# Substitutions in a minibinder against a PAC domain-containing protein

The target is a PAC domain-containing protein, and the sequence used here may be one domain of it.

Target sequence: MLENISLEETLVGYYTWNIGQNLIYLDAVAARLREFSAEKAACGIPVEDFIAQIESGSRARVAKAVYNSLTNGVFYDQEYRIQLKSGGFRWLRTTGRVLLDSDQLPIMAMGTVRDVSAGKILLM

The binder is an 89-residue helical minibinder.

Starting sequence: MDREERLELAIAFFYFYFGIAIRYAQRSGGRRRSFPPRVRRRIRRLARRLKKIGVPDEIFEELKEEMLKEFGPEKRDLFPLLERLFREL

Backbone model:
Amino acid sequence: MLENISLEETLVGYYTWNIGQNLIYLDAVAARLREFSAEKAACGIPVEDFIAQIESGSRARVAKAVYNSLTNGVFYDQEYRIQLKSGGFRWLRTTGRVLLDSDQLPIMAMGTVRDVSAGKILLM
Amino acid sequence: MDREERLELAIAFFYFYFGIAIRYAQRSGGRRRSFPPRVRRRIRRLARRLKKIGVPDEIFEELKEEMLKEFGPEKRDLFPLLERLFREL
Repeated sequence: MLENISLEETLVGYYTWNIGQNLIYLDAVAARLREFSAEKAACGIPVEDFIAQIESGSRARVAKAVYNSLTNGVFYDQEYRIQLKSGGFRWLRTTGRVLLDSDQLPIMAMGTVRDVSAGKILLM
Repeated sequence: MDREERLELAIAFFYFYFGIAIRYAQRSGGRRRSFPPRVRRRIRRLARRLKKIGVPDEIFEELKEEMLKEFGPEKRDLFPLLERLFREL
């Protein structure tokens, strides 16, 4: 039995993180995947709101991966579930790189987000 | 929010906010008596977030113990600053 992949699962969202201001900006695809309004996505979303979306039990792992990117320059690539306000969960894969200033301190990060839920159910 | 979830959030906030402070400490190669404003501001923000989610002193001590296991002696100077700011709020 074949199921079509939703348009949302083939689209790539983009984000930037202003680390100094601790605000994350999302494009339209990323905002929809994470259930933020277009207004919030454009004005900047506090990192706390992103952390709170992550399924309980996965928050520390995901945060540690971000920490490793901030401190060691490791490319960020994590899969995790977020809890939807609409009910249920969505599997996201997020990637990113940290941009450093001339003092080698993090100032921004940028990357992608995509819905990878279809890959999880196709193996049932 | 129960105790275990509060601790998990505290650990997550620590990793998100503390990375810049740790990277600064790594580049400095040792203990420092003062930190640049953006490092201090990140640590202050962490302290505020811990208070906002209702982290009591006992969970803060547990957070500190767990995070100290992750870091060598040269990074431990950051914890007194975090603790001071947490207590002041």

The site on the target is a nonpolar patch formed by W17, V47, I51, A63 and V66, bordered by E48, R59, K64, Y67 and loops around I19 and L105. Binder helix 1 lies across it, and helices 2 and 3 add peripheral contacts. Nothing here is measured: all structures and binding outcomes are computed. Each step modifies the best design so far, the incumbent.

## Step 1: Y15Q/I22W/R41T

Binder Y15 rests against target A63, K64 and Y67, and binder I22 against Y67 and T71, while R41 has no stable partner. Introducing these substitutions is predicted to decrease affinity sharply.

No reliable binding geometry emerges. Removing one ring and adding a bulkier one nearby may disrupt packing around target Y67.

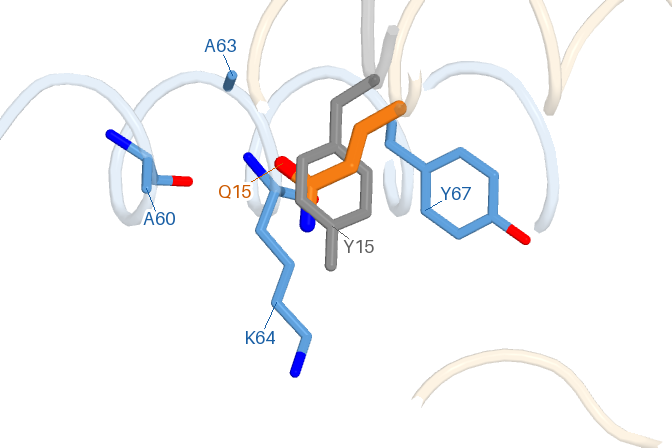
Y15Q near target A60, A63, K64 and Y67, with the old side chain gray, the new one orange and target residues blue. Each close-up shows one of several predicted models, with close polar atoms joined by dashes; the text follows the consensus of the predictions, so the two can differ.

## Step 2: I11M/Y17F

Binder I11 grazes target A60, and binder Y17 hydrogen-bonds to target N22 and E48. The modelled complex is likely about as tight as the incumbent's, so the starting design stays.

Binder M11 remains marginal, while F17 packs against target V47 and E48. The hydroxyl seems dispensable when the ring remains.

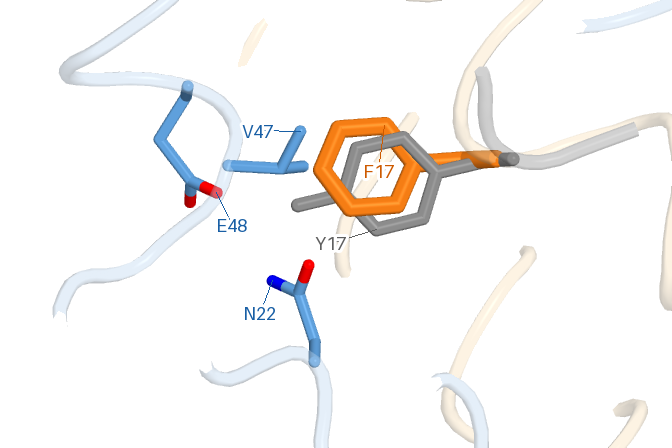
Y17F near target N22, V47 and E48.

## Step 3: E8R/Y15Q

Binder E8 hydrogen-bonds along target S56 to R59 and pairs with R59's charge, while binder Y15 covers target A63, K64 and Y67. For this variant, we'd expect much weaker binding than the incumbent's.

The binder cannot be placed with confidence. Arginine may repel target R59, though losing the tyrosine could be enough.

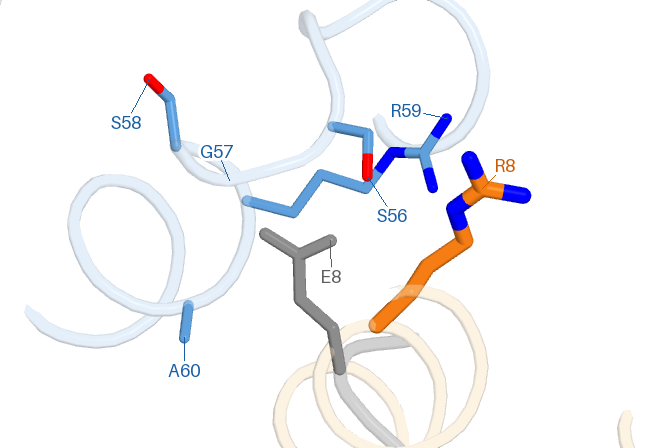
E8R, overlaid on the incumbent's pose, near target S56 to A60.

## Step 4: E5D/Y15L/G19S

Binder E5 forms a salt bridge with target R59, while binder Y15 and G19 both lie by target Y67, the glycine also skimming L70 and T71. Introducing the three substitutions greatly lowers predicted affinity.

The docking is uncertain. Leucine may replace the flat ring poorly, or serine may crowd a spot where glycine allows close approach.

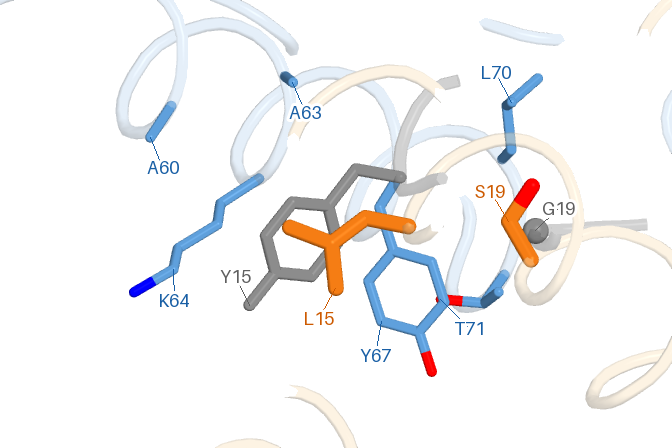
Y15L/G19S near target A63, K64, Y67, L70 and T71.

## Step 5: F16E/R27N

Binder F16 sits in the nonpolar patch, and R27 hydrogen-bonds to the backbone of target D103. The complex bearing F16E/R27N is predicted to be far looser than the incumbent's.

There is no dependable structure to inspect, but burying a carboxylate among nonpolar side chains is the likely cost.

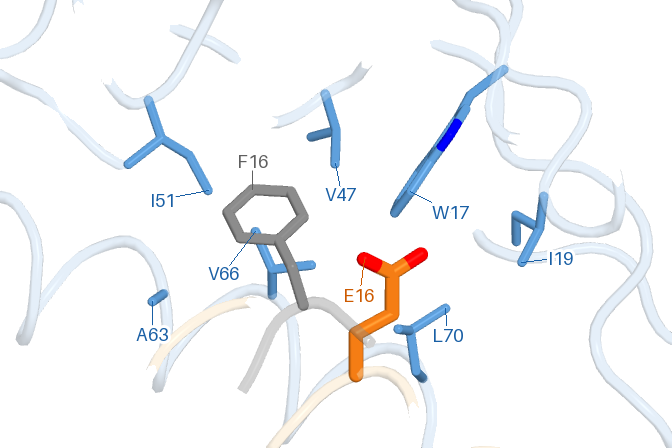
F16E near target W17, V47, I51, A63 and V66.

## Step 6: Y15F/Y17Q/R49M

Binder Y15 lies along target A63, K64 and Y67. Binder Y17 and R49 share target E48, through a hydrogen bond and a salt bridge respectively. We'd expect this variant to bind far more weakly.

Binder F15 preserves the packing and M49 still touches E48, uncharged, but Q17 loses steady contact. The missing ring at position 17 is a plausible cause, although it is not isolated.

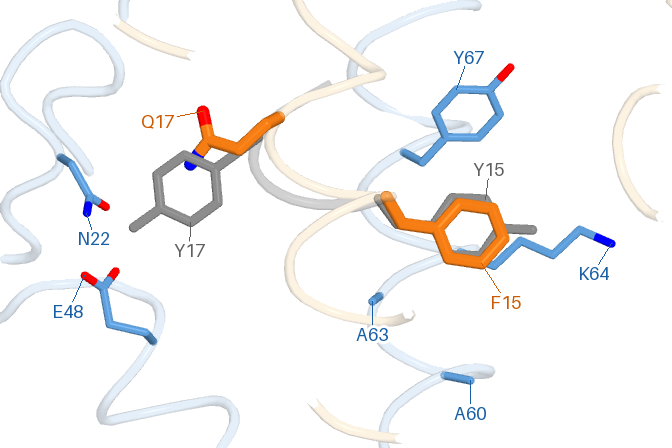
Y15F/Y17Q near target N22, E48, A63, K64 and Y67.

## Step 7: L9A/R45Q/F71A

Binder L9 leans on target R59, binder R45 hydrogen-bonds to the target's G20 backbone, and binder F71 meets target Y67. Introducing this set cuts computed affinity steeply.

No convincing pose results. Shortening side chains on all three helices may remove too much support at once.

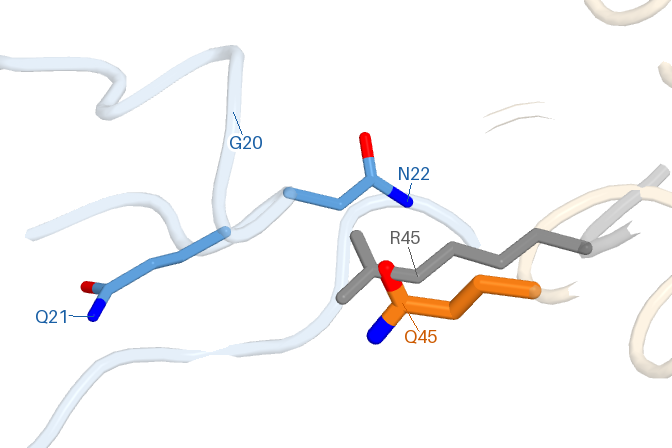
R45Q, overlaid on the incumbent's pose, near target G20, Q21 and N22.

## Step 8: I11L/I20T/P56S

Binder I11 brushes target A60, binder I20 packs against target I19 and P106, and P56 sits in a binder loop without steady contact. The modelled complex is likely tighter, and this variant becomes the incumbent.

Binder L11 and T20 touch the target only lightly, and S56 stays unengaged. Binder R38 gains a salt bridge with target D103 as R27 stops packing there. That pairing may help, but the contacts offer no clear explanation.

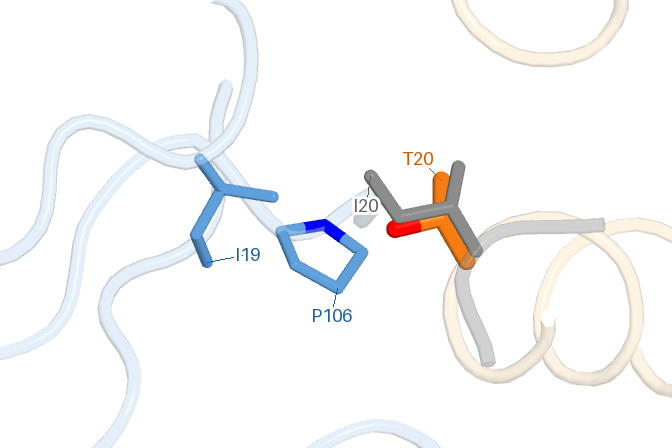
I20T near target I19 and P106.

## Step 9: F16E/F71M

Binder F16 occupies the nonpolar patch, and F71 rests on target Y67. For this variant, we'd expect binding far weaker than the new incumbent's.

Binder E16 hydrogen-bonds to target N22 but leaves A63 and V66, and binder M71 hardly reaches Y67. The new bond probably cannot repay stripping water from a charge.

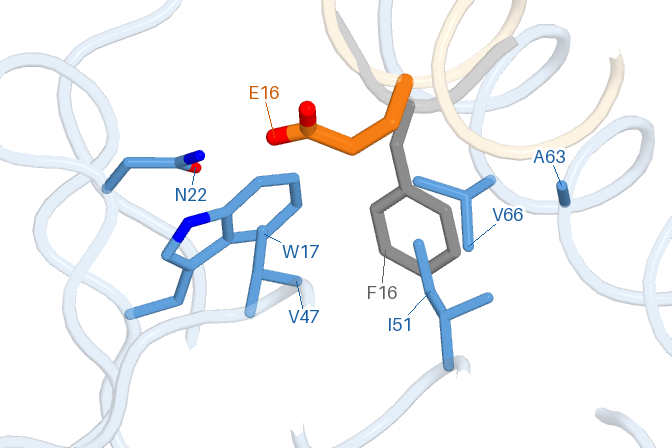
F16E near target W17, N22, V47, I51, A63 and V66.

## Step 10: Y15M/Y24R

Binder Y15 spans target A63, K64 and Y67, and binder Y24 covers target L105. Introducing Y15M/Y24R is predicted to reduce affinity greatly.

Methionine keeps A63 and K64 but misses Y67, while arginine only skims L105. Both rings probably offer broad surfaces that flexible chains cannot match.

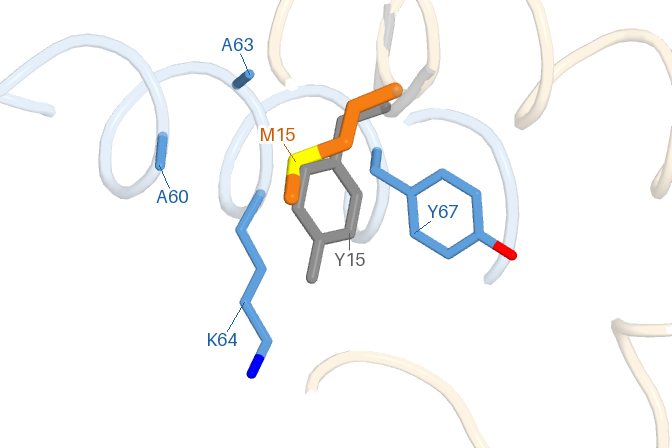
Y15M near target A60, A63, K64 and Y67.

## Step 11: Y15Q/Y17N/R49N

Binder Y15 packs along the target helix bearing Y67, while binder Y17 and R49 both engage target E48. The resulting complex is expected to be much looser.

Its arrangement is unresolved. Small polar amides presumably cannot replace the packing of the two rings.

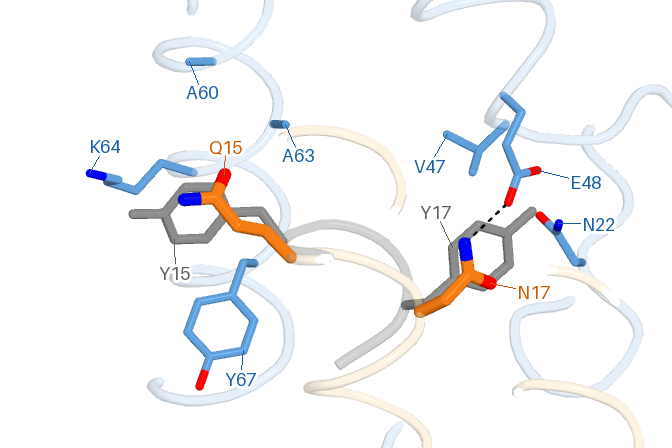
Y15Q/Y17N near target N22, E48, A63, K64 and Y67.

## Step 12: F16L/R49Q

Binder F16 contacts target W17, V47, I51, A63 and V66, and binder R49 forms a salt bridge with target E48. We'd expect much stronger binding from this variant, which becomes the incumbent.

Binder L16 packs against target I51 and V66, and binder Q49 hydrogen-bonds to E48. Binder Y17 shifts from target N22 to V47, and binder L9 regains target R59. A smaller, still nonpolar residue may let helix 1 seat better, though the two substitutions cannot be separated.

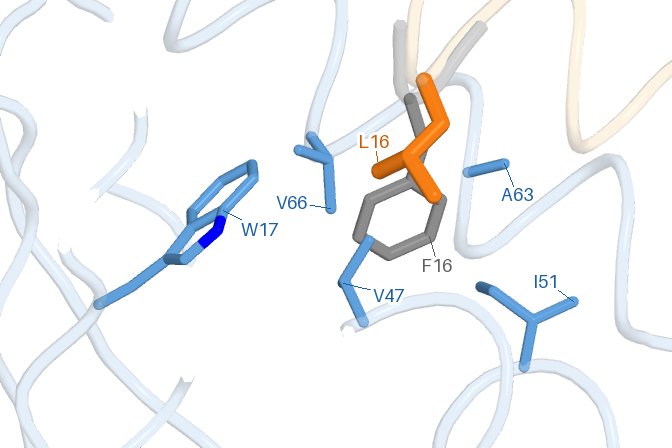
F16L near target W17, V47, I51, A63 and V66.

## Step 13: R23E/Q26E

Binder R23 hydrogen-bonds to the backbone of target T71 and Q104 and lies against T71, L100 and P106. Binder Q26 grazes target T71 and N72. Introducing both glutamates decreases predicted affinity.

Binder E23 retains only T71 packing, E26 disengages, and binder I22 loses its packing. Glutamate cannot donate hydrogen bonds to backbone carbonyls, which likely contributes.

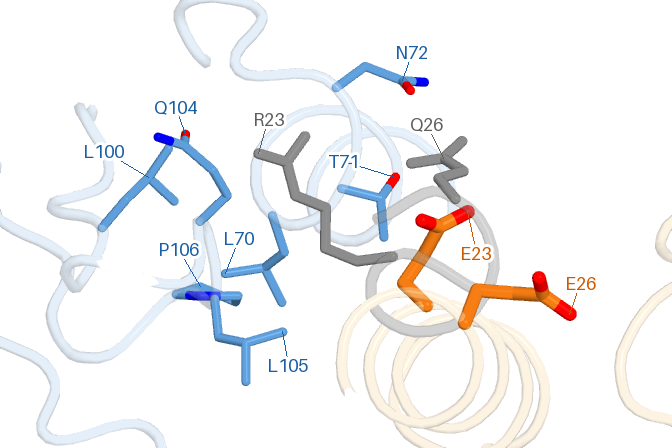
R23E/Q26E near target T71, N72, L100, Q104 and P106.

## Step 14: Y17R/Q26L/E70Q

Binder Y17 contacts target V47 and E48, binder Q26 is marginal, and binder E70 pairs with target K64. The modelled complex is likely far looser than the incumbent's.

Binder R17 forms a salt bridge with E48 and trades V47 for target N22. Binder L26 has no steady partner, and Q70 scarcely reaches K64. The new ion pair apparently cannot offset losing both the ring and the old pair.

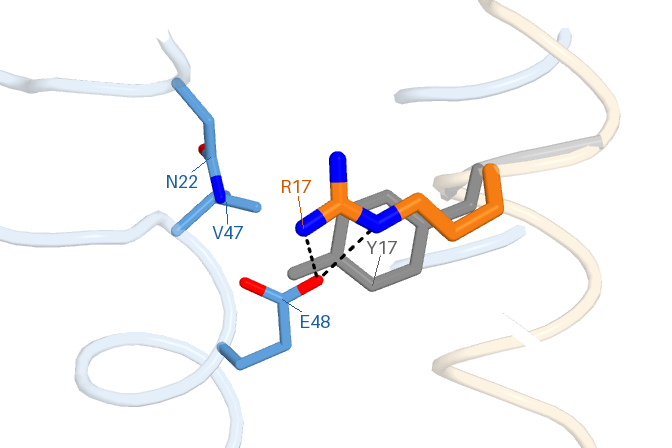
Y17R near target N22, V47 and E48.

## Step 15: I22E/P36E/F71L

Binder I22 and F71 both pack against target Y67, with I22 also meeting T71, and binder P36 brushes target L105. Here we'd expect weaker binding than the incumbent's.

Binder E22 hydrogen-bonds to Y67 but loses T71, while binder E36 disengages and L71 only grazes Y67. The surface between target Y67 and T71 may suit isoleucine better than a charge.

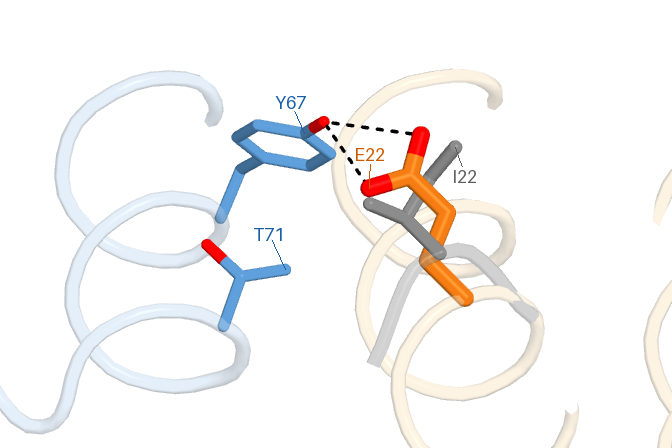
I22E near target Y67 and T71.

## Step 16: F13M/I22L/E70L

Binder F13 rests on target E48, binder I22 on target Y67 and T71, and binder E70 pairs with target K64. Introducing these substitutions sharply lowers computed affinity.

Binder M13 reaches both E48 and I51, but neither new leucine holds a contact. Shape may therefore matter at position 22, and the lost salt bridge may add to the cost.

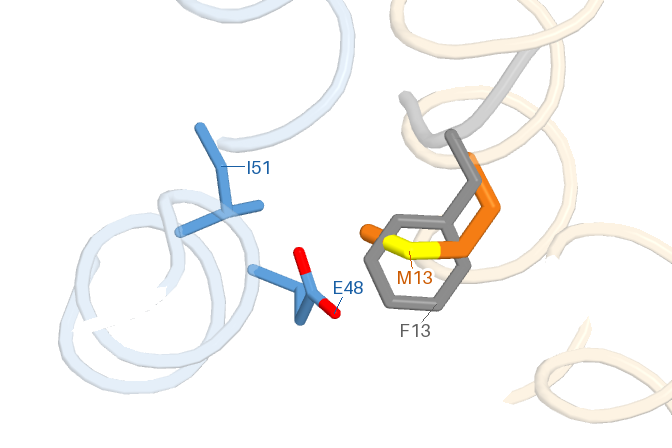
F13M near target E48 and I51.

## Step 17: E8D/R38S/F71L

Binder E8 hydrogen-bonds along target S56 to R59, binder R38 engages target D101 and L105, and binder F71 meets target Y67. The complex is predicted to be about as tight as with the incumbent, which stays.

Binder D8 and L71 make only glancing contact, and S38 has no steady partner. Binder Y17 gains target N22 and binder T20 gains target P106, perhaps compensating, but the contacts do not fully explain this tolerance.

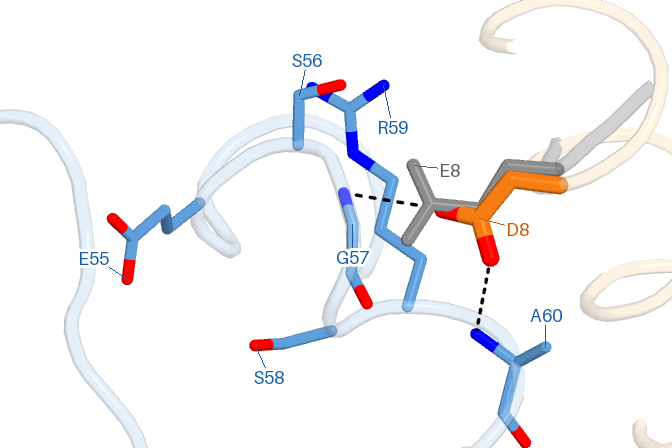
E8D near target E55 to A60.

## Step 18: G19N/R27S/Q49D

Binder G19 skims target Y67 and T71, binder R27 touches target Q104, and binder Q49 hydrogen-bonds to target E48. For this variant, we'd expect far weaker binding.

No trustworthy pose is found. Asparagine may not fit the space that glycine leaves, and aspartate may repel E48.

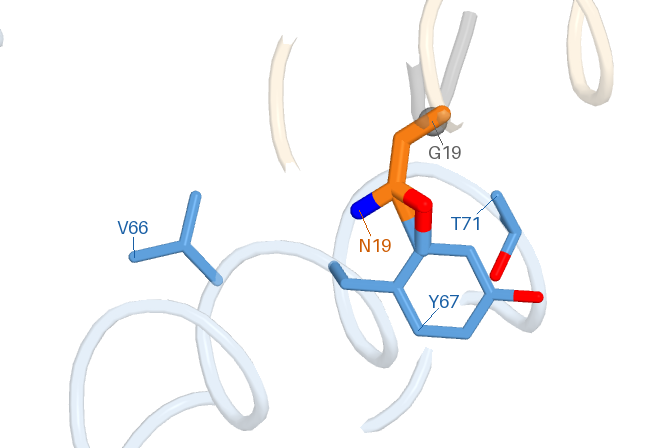
G19N near target V66, Y67 and T71.

## Step 19: L9F/R42Q/F71L

Binder L9 leans on target R59, binder R42 packs against target I19 and hydrogen-bonds to its backbone, and binder F71 meets target Y67. Introducing this set increases predicted affinity, and the variant becomes the incumbent.

Binder F9 reaches target I51 and A52 as well as R59. Binder Q42 keeps the backbone bond, and L71 only brushes Y67. Binder E8 trades target S56 for a salt bridge with R59, and binder R45 regains the target's G20 backbone. The ring's wider coverage plausibly helps, though it is not tested alone.

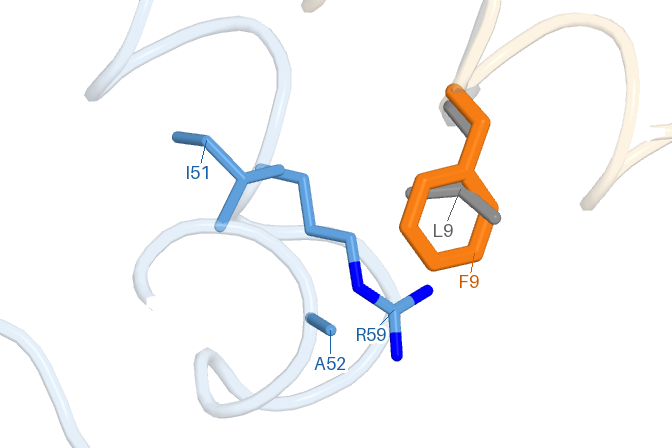
L9F near target I51, A52 and R59.

## The final design

The best design comes from step 19 and carries L9F/I11L/F16L/I20T/R42Q/R49Q/P56S/F71L. Its interface is modelled with confidence, and it is predicted to bind far more strongly than the starting design.

Final sequence: MDREERLEFALAFFYLYFGTAIRYAQRSGGRRRSFPPRVRRQIRRLARQLKKIGVSDEIFEELKEEMLKELGPEKRDLFPLLERLFREL

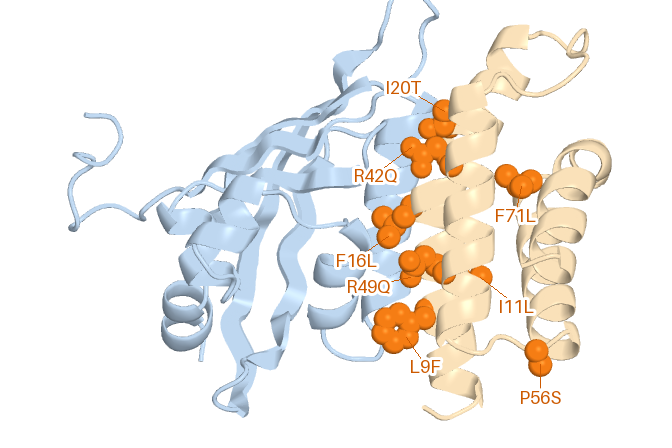
The final complex, with the target pale blue, the binder pale orange and side chains that differ from the start as orange spheres.

## What this target wants from a binder

Because substitutions always come in groups, preferences at single positions are inferences. The predictions favor a helix that presents a nonpolar residue at binder position 16 to target V47, I51, A63 and V66, with leucine in the best designs. Around it they favor aromatic rings: binder F9 over target I51, A52 and R59, binder Y15 against target A63, K64 and Y67, tyrosine or phenylalanine at binder position 17 by target E48, and binder Y24 on target L105. Beside target Y67 and T71, they favor keeping binder G19 and I22.

At the rim, the predictions favor binder R23 for its backbone hydrogen bonds, binder E70 opposite target K64, and a hydrogen-bond donor such as binder Q49 opposite target E48. Acidic binder residues at positions 5 and 8 complement target R59, while binder R38 and F71 appear replaceable.

The predictions disfavor a buried charge at binder position 16, non-aromatic residues at 15 or 17, added bulk at 19, charge reversal at 8 or 23, and acidic side chains at 22 or 49.